A nanobody against 5-formyltetrahydrofolate cyclo-ligase, one mutant at a time

The target was 5-formyltetrahydrofolate cyclo-ligase from Sphingomonas, possibly one domain of it: ARRVLDHITPGAVVALYHALPDELDPAPLAGILAARGHALALPQVAPDHVTMRFVAWQPGDPLIRAEFGLLHPAAGHEVAPTIVLTPLVGFDRAGRRVGQGAGHYDRAFAALPGAVRIGYAWSVQETDAVPHDPWDVGLHAIVTEREWIGVETVA
The binder was a nanobody, and its starting sequence was the first reference: QVQLVESGGGVVQAGGSLRLSCAASGSISSINRLAWYRQAPGNVRRLVAAIFTIGDIINYEDSVRGRFTISRDNAENTVSLQMNSLKPEDTAIYYCNVVKADRSRGKYILSWGQGTQVTVSS

Here is the predicted structure of the unmutated complex.
Amino acid sequence: ARRVLDHITPGAVVALYHALPDELDPAPLAGILAARGHALALPQVAPDHVTMRFVAWQPGDPLIRAEFGLLHPAAGHEVAPTIVLTPLVGFDRAGRRVGQGAGHYDRAFAALPGAVRIGYAWSVQETDAVPHDPWDVGLHAIVTEREWIGVETVA
Amino acid sequence: QVQLVESGGGVVQAGGSLRLSCAASGSISSINRLAWYRQAPGNVRRLVAAIFTIGDIINYEDSVRGRFTISRDNAENTVSLQMNSLKPEDTAIYYCNVVKADRSRGKYILSWGQGTQVTVSS
Repeated sequence: ARRVLDHITPGAVVALYHALPDELDPAPLAGILAARGHALALPQVAPDHVTMRFVAWQPGDPLIRAEFGLLHPAAGHEVAPTIVLTPLVGFDRAGRRVGQGAGHYDRAFAALPGAVRIGYAWSVQETDAVPHDPWDVGLHAIVTEREWIGVETVA
Repeated sequence: QVQLVESGGGVVQAGGSLRLSCAASGSISSINRLAWYRQAPGNVRRLVAAIFTIGDIINYEDSVRGRFTISRDNAENTVSLQMNSLKPEDTAIYYCNVVKADRSRGKYILSWGQGTQVTVSS
């Protein structure tokens, strides 16, 4: 937690996520960020099941169950996060990730050119090479319990 | 609206150097990313280098890494691209780009300069 906080500057709007199995759960971080005064957001998949946007949220706000076990805020407005904590089950040092979200994050990142993409991970989730397609969007950094990994060339 | 004016382009021999500059004016508070793109003849516009204002994240296209340096001055109104060891394949129109959030709509807005020509002769 402290390692992530060293890289989250004042005024950042931080997007978190509802962790699925095998993903590092950012919920403990949410309380710390809120206590520091950061605006927070959670993802919401639109009725088309393809488009994902980020909706303002704070710990304790009500959530609605959506398809595939996902939870999103019951009410709230769309925000443009400046930092997106990105879920994964595997990553490599080139900033590639294996996710469980059917490409939603890759598509959402195209609409968020000003957002820093940070993989939120345990160190054991690192792998030698993650398979990727030309349209997959890389991470700018990965943070684990052991280190911050800056990615020097991001697609 | 953000207005962008590029300068510093020109003709240079292979192996030479140029420094591009981009002056931003207008609604310049809360900029999220500053970047340089380039477009070679017959090709799409591609990212060359970017600076994110949060986290001091800098990234480069693979082919320019180690030769080009993007920087932002202390006034935060200017972004520069120092281009060293230039090659003929670096010939392109270079465009300054700024990205900022529109908080009322929850979206990002992109602003572009008019471009400045860089020509590298062999």
Every structure and every outcome here was computed, not measured, so experiments might show different effects on binding. Numbering simply counts along each chain as shown.

The first mutant carried Y108N, in the CDR3 loop. It scored far below the reference, which stayed in place. In the reference, Y108 lay against the target's A80, L112, P113 and G114, and its side chain hydrogen-bonded to the backbone of P81. With N108 the model no longer settled on a credible complex, so there were no new contacts to read. Asparagine has no aromatic ring, and the likely reason is that it could not cover that largely nonpolar patch.

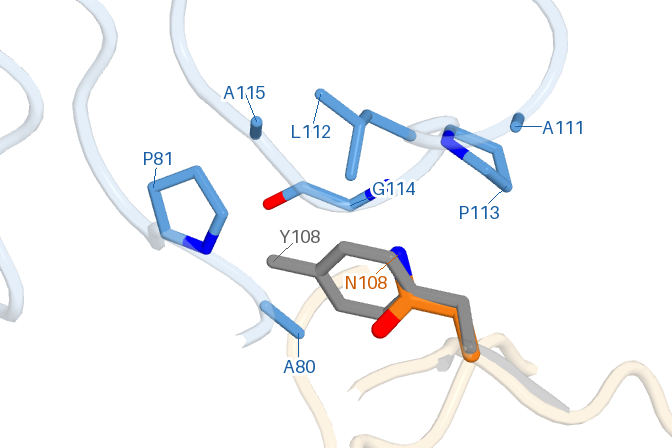
Y108N in close-up, laid onto the earlier design's pose, with the old side chain in gray, the new one in orange and target residues, including A80, P81, L112, P113 and G114, in blue. In every panel, a dashed line is a polar contact in that particular model; the description keeps to bonds found in a majority of the models.

The next mutant joined N32S in CDR1 to F52L in CDR2. It underperformed the reference in silico by a wide margin and was dropped. N32 had rested on the target's G114, while F52 had covered G114, V116 and H140. Neither replacement could be placed reliably. Leucine is greasy but not aromatic, so losing the ring at 52 may have hurt; with both positions changed, though, the blame could not be assigned.

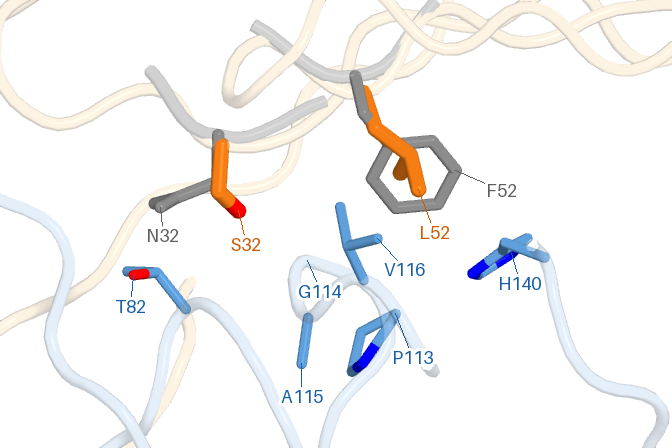
F52L and N32S in close-up, laid onto the earlier design's pose, with target residues T82, P113, G114, A115, V116 and H140.

Then came F52Y + N59A, both in CDR2. This mutant outperformed the reference in silico and replaced it. Y52 kept the contacts of F52 with the target's G114, V116 and H140, reached A115 as well, and formed a hydrogen bond to H140. N59 had only grazed H140, E152 and V154; A59 sat firmly against V154, and the neighboring Y60 gained a backbone-to-backbone hydrogen bond with V154. The added hydroxyl at 52 probably helped, but the pair was never separated.

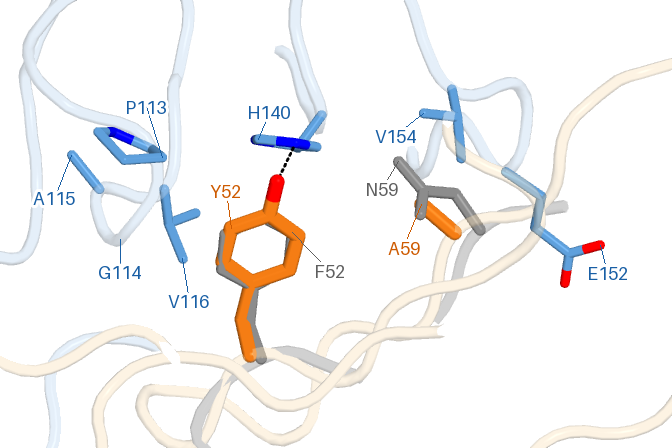
F52Y and N59A in close-up, with target residues P113, G114, A115, V116, H140, E152 and V154.

On that new reference, G106P was tried alone, in CDR3. The calculation disfavored it, plainly though not drastically, and the reference stood. P106 made firmer contact with the target's E78 and V79 than G106 had. Elsewhere, however, K107 lost its salt bridge with E78, and R33 lost its packing on P113. The likely reading is that losing the charge pairing cost more than the proline's contacts returned.

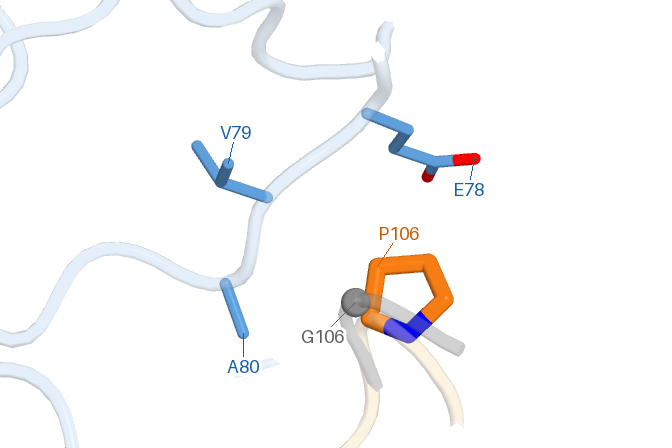
G106P in close-up, with target residues E78, V79 and A80.

The following mutant combined Y52R + G106S + Y108F. It was predicted to destabilize the complex severely, and the reference was kept. Y52 had covered G114, A115, V116 and H140 on the target, G106 had brushed E78 to A80, and Y108 had held its patch around P113 along with the P81 backbone. None of the three new residues had a dependable position in the model. Phenylalanine lacks the hydroxyl that Y108 used to reach P81, which may have contributed, but three changes at once left the cause open.

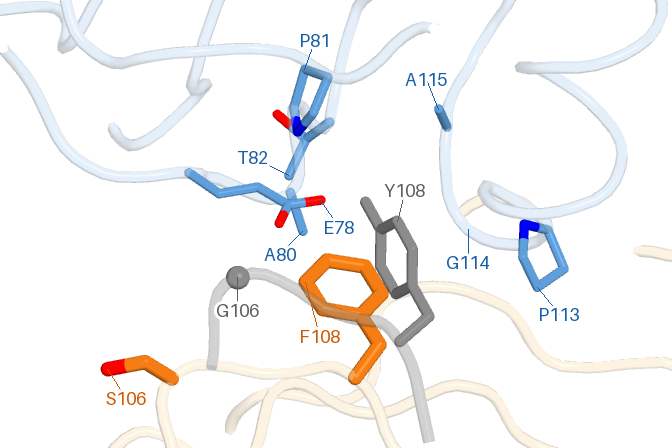
Y108F and G106S in close-up, laid onto the earlier design's pose, with target residues E78, A80, P81, T82, P113, G114 and A115.

Next was N32L + I54T + G55N + I58H, one change in CDR1 and three in CDR2. It scored far below the reference and was not carried forward. Before the change, N32 touched the target's G114, I54 packed against A12, T82 and I83, G55 came near H7 and T9, and I58 came near E152. Afterward the modelled complex was too uncertain to interpret. Threonine offers less greasy surface than isoleucine, a possible factor at 54, but nothing here isolated it from the other three.

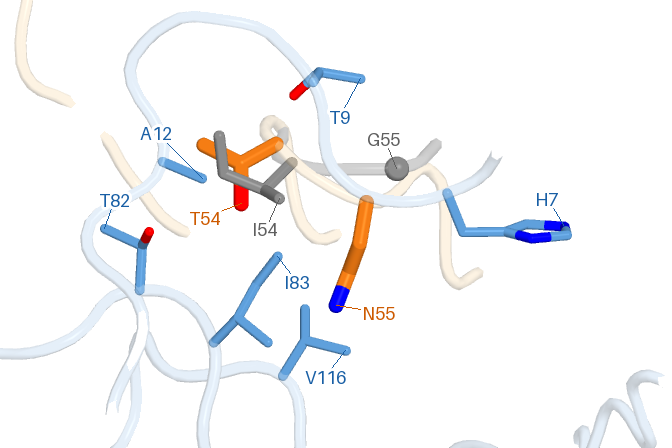
I54T and G55N in close-up, laid onto the earlier design's pose, with target residues H7, T9, A12, T82, I83 and V116.

G55L was then tested by itself, in CDR2. The calculation favored it, and it became the reference. G55 had only skimmed the target's H7 and T9, whereas L55 packed against V116. The backbone of I54 gained a hydrogen bond to T9, and the side chain of R65 gained one to the backbone of E152. K107 lost some packing on E78 but kept its salt bridge. Since this was a single mutation, the predicted gain belonged to it, most likely because leucine gave a nonpolar surface something to bury.

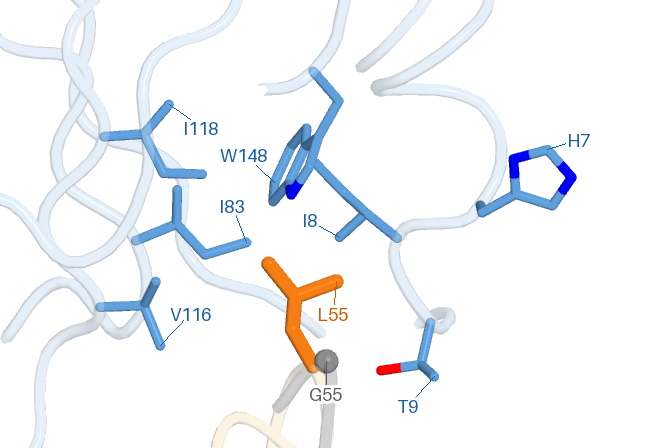
G55L in close-up, with target residues H7, I8, T9, I83, V116, I118 and W148.

S30G in CDR1 and A59N in CDR2 were made together. The pair underperformed in silico by a large margin, leaving the reference unchanged. S30 had no steady contact with the target, and neither did G30. N59 actually packed more closely on the target's V154 than A59 had. The contacts therefore did not explain the drop.

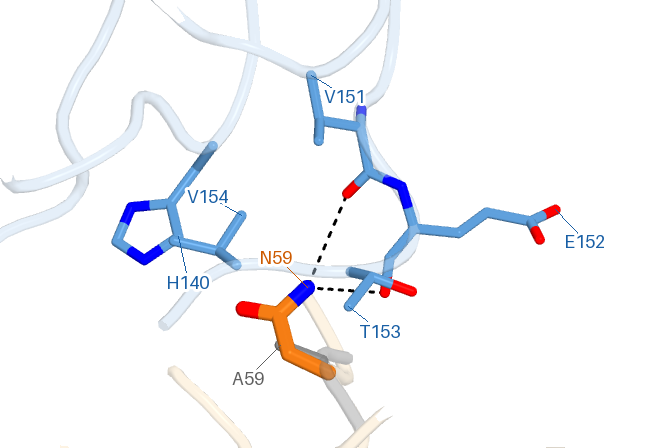
A59N in close-up, with target residues H140, V151, E152, T153 and V154.

The next mutant paired I54P with Y108F. It was predicted to destabilize the complex strongly, so the reference remained. I54 had packed on the target's A12, I83 and V116 while its backbone hydrogen-bonded to T9; Y108 still gripped its patch and the P81 backbone. Both replacements left the model without a trustworthy pose. Loss of the tyrosine hydroxyl could again have mattered, although the proline at 54 was an equally open suspect.

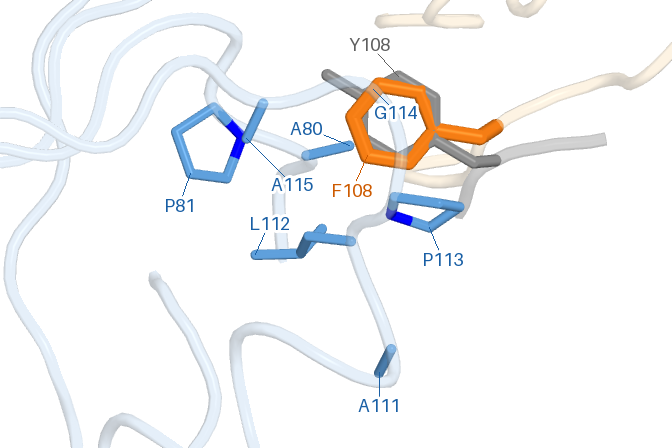
Y108F in close-up, with target residues A80, P81, A111, L112, P113, G114 and A115.

N32V was a single mutation in CDR1. It scored below the reference, a clear loss but not a collapse, and was set aside. V32 held on to the target's G114 and added packing on T82, yet the backbone of I54 lost its hydrogen bond to T9. The extra nonpolar contact apparently did not pay for that lost bond.

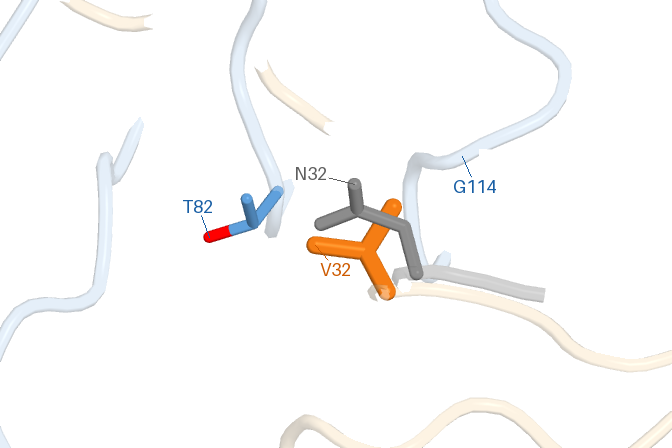
N32V in close-up, with target residues T82 and G114.

Then I54S + G106P + K107T were combined, spanning CDR2 and CDR3. The calculation favored this mutant, which became the new reference. S54 gave up the packing on the target's A12 and V116 but stayed on I83, hydrogen-bonded to T82, and formed a backbone-to-backbone hydrogen bond with T9. P106 packed on E78 and V79. T107 merely grazed A80, so the salt bridge with E78 was gone, as was the bond from R65 to the E152 backbone. The new polar bonds at 54 may have made up for these losses, but the three mutations were not tested apart.

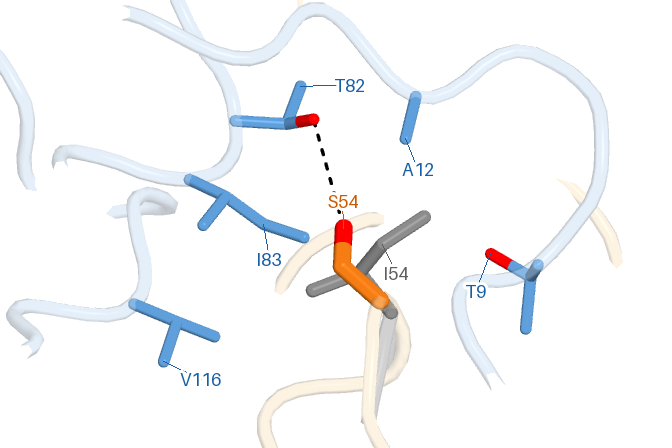
I54S in close-up, with target residues T9, A12, T82, I83 and V116.

R33L in CDR1 and L110M in CDR3 came next. Together they scored far below the reference, which was retained. L33 grazed the target's P113 and G114 just as R33 had, and M110 packed on P113 better than L110. S54 and L55 also picked up contacts, with T82 and I118, while Y52 lost its packing on G114 and R65 lost T153. Those mixed shifts did not account for so large a drop.

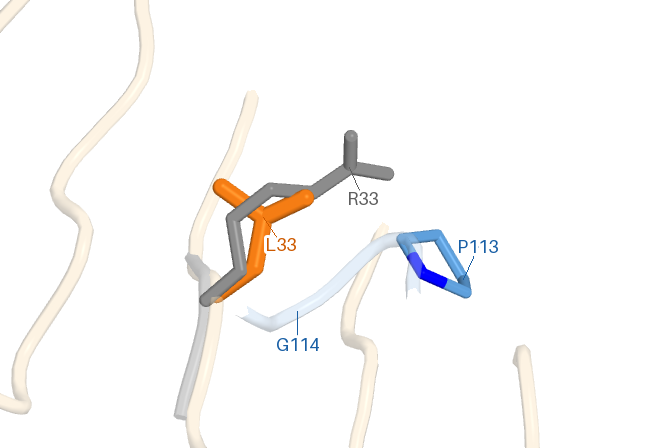
R33L in close-up, with target residues P113 and G114.

The mutant Y52W + I57W placed two tryptophans in CDR2. It was strongly disfavored by the calculation and went no further. W52 kept the packing of Y52, added the target's A155, and hydrogen-bonded to the backbone of P113, but the bond to H140 was lost. W57 exchanged V116 for W148, G150 and V151 while staying on H140. S54 no longer bonded to the side chain of T82, only to its backbone. The sheer size of the new side chains may have disturbed the arrangement; more contact did not mean a better prediction.

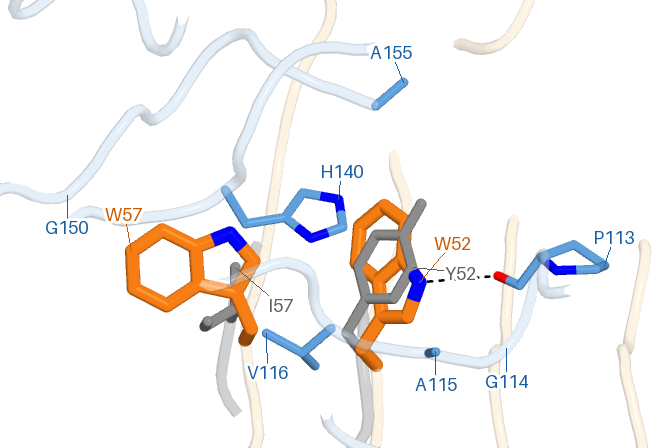
Y52W and I57W in close-up, with target residues P113, G114, A115, V116, H140, G150 and A155.

R33K + I57F + P106A + Y108R followed, touching all three CDRs. This mutant fell far short of the reference in silico, and the reference held. R33 had grazed P113 and G114 on the target, I57 had packed on V116 and H140, P106 on E78 and V79, and Y108 on its usual patch. No reliable arrangement of the complex emerged. Placing a positive charge at 108, against mostly nonpolar residues, was one plausible cause among four mutations.

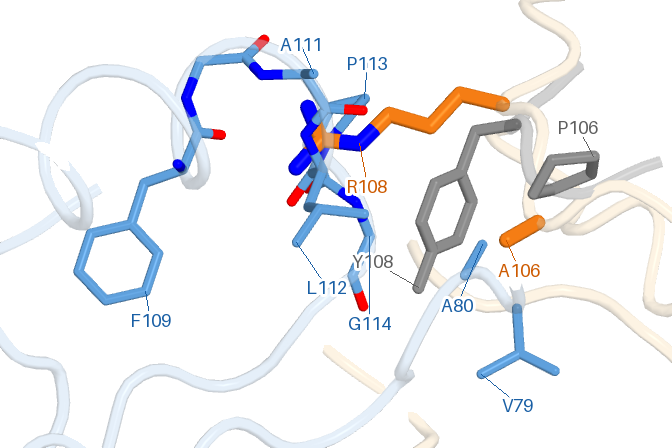
Y108R and P106A in close-up, laid onto the earlier design's pose, with target residues V79, A80, F109, A110, A111, L112, P113 and G114.

Next, Y52F + S54I + L55G + P106G were made together. The set was predicted to destabilize the complex greatly, and the reference was kept. All four put back residues of the starting design. F52 lost the hydrogen bond to the target's H140; I54 regained A12 but lost the bonds to T9 and T82; G55 gave up packing on I8 and W148; G106 only skimmed E78 to A80. R33 gained packing on P113. The combined loss of polar and nonpolar contacts fits the result, without showing which mattered most.

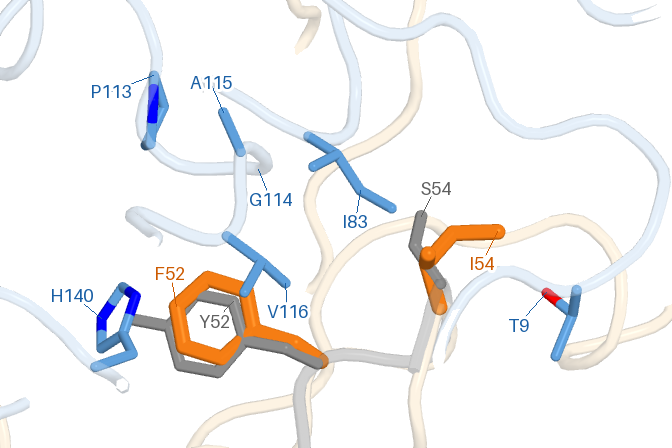
Y52F and S54I in close-up, with target residues T9, I83, P113, G114, A115, V116 and H140.

I57V in CDR2 was joined to Y108L in CDR3. The mutant scored far below the reference and was discarded. I57 had packed on the target's V116 and H140, and Y108 had covered A80, L112, P113 and G114 while bonding to P81. The model could not place either replacement with confidence. Leucine has neither ring nor hydroxyl, a likely handicap at 108, though the smaller valine at 57 could not be cleared.

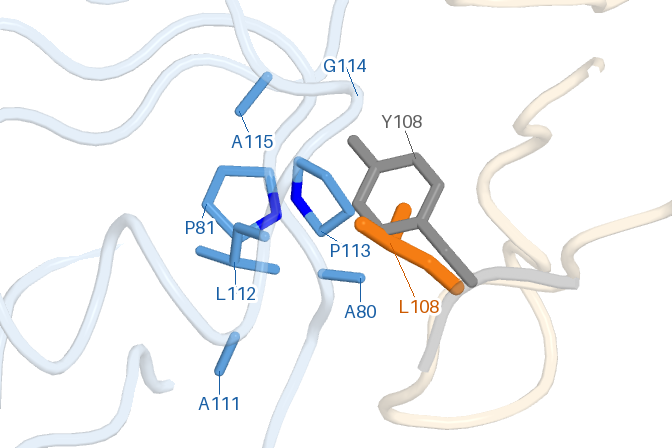
Y108L in close-up, with target residues A80, P81, A111, L112, P113, G114 and A115.

The next mutant carried S30G + I31F in CDR1 and A101T + L110S in CDR3. It outperformed the reference in silico and took its place. Positions 30 and 31 had no steady contact with the target before or after. T101 came just within reach of A80 and T82, and S110 gave up a faint touch on P113. Such small changes did not explain the improvement, and no single mutation could claim it.

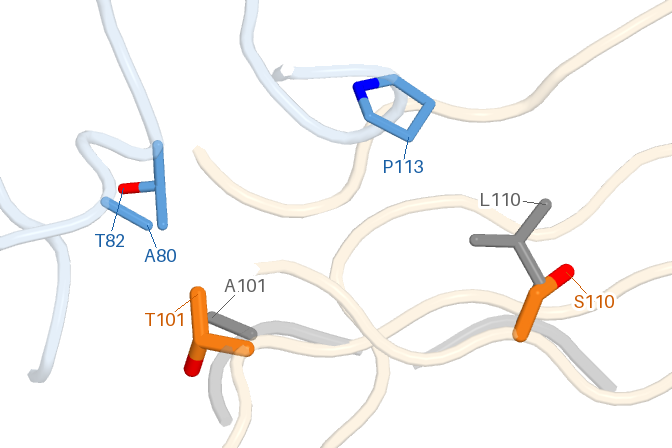
A101T and L110S in close-up, with target residues A80, T82 and P113.

That mutant was the best design overall, predicted to be far better than the start: QVQLVESGGGVVQAGGSLRLSCAASGSISGFNRLAWYRQAPGNVRRLVAAIYTSLDIIAYEDSVRGRFTISRDNAENTVSLQMNSLKPEDTAIYYCNVVKTDRSRPTYISSWGQGTQVTVSS

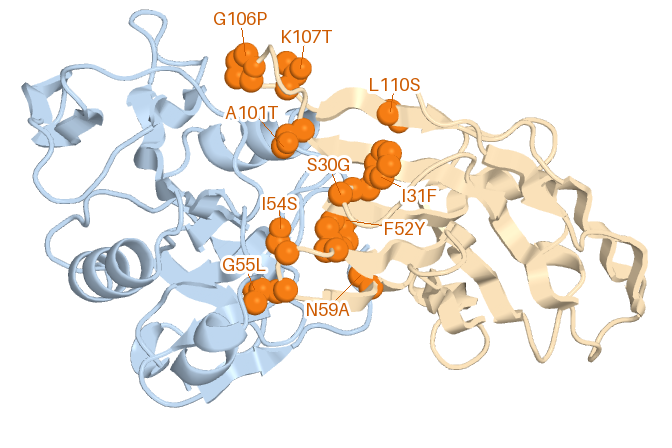
The whole final complex, with the target in pale blue, the binder in pale orange, and the side chains that differ from the start as orange spheres.

So what did this target want from a binder, as far as the predictions go? Most clearly, they favored a tyrosine at 108, its ring over A80, L112, P113 and G114 and its side chain bonded to the P81 backbone. Asparagine failed there alone; phenylalanine, leucine and arginine failed in company. At 52 they favored another tyrosine, packed from G114 to V116 and bonded to H140, although its gain arrived together with N59A, and its replacements were never tested alone.

Position 55 called for a nonpolar side chain: leucine won by itself, and in the final model it packed on I8 and I83. At 54, serine bonded to T9 and T82 in a winning trio, while threonine and proline appeared only in losing sets, so small and polar was not a guarantee. Isoleucine at 57, against V116 and W148, was best left alone, since valine, phenylalanine and tryptophan all sat in losing mutants. N32, beside G114, also deserved keeping: valine was worse on its own.

Proline at 106 depended on its surroundings, losing alone but winning alongside S54 and T107. Alanine at 59 was favored over asparagine, but only in paired tests. The predictions advised against giving up the ring or hydroxyl at 108, against putting charge on that nonpolar patch, and against judging a mutation by its contacts alone, because several mutants gained contacts and still scored worse.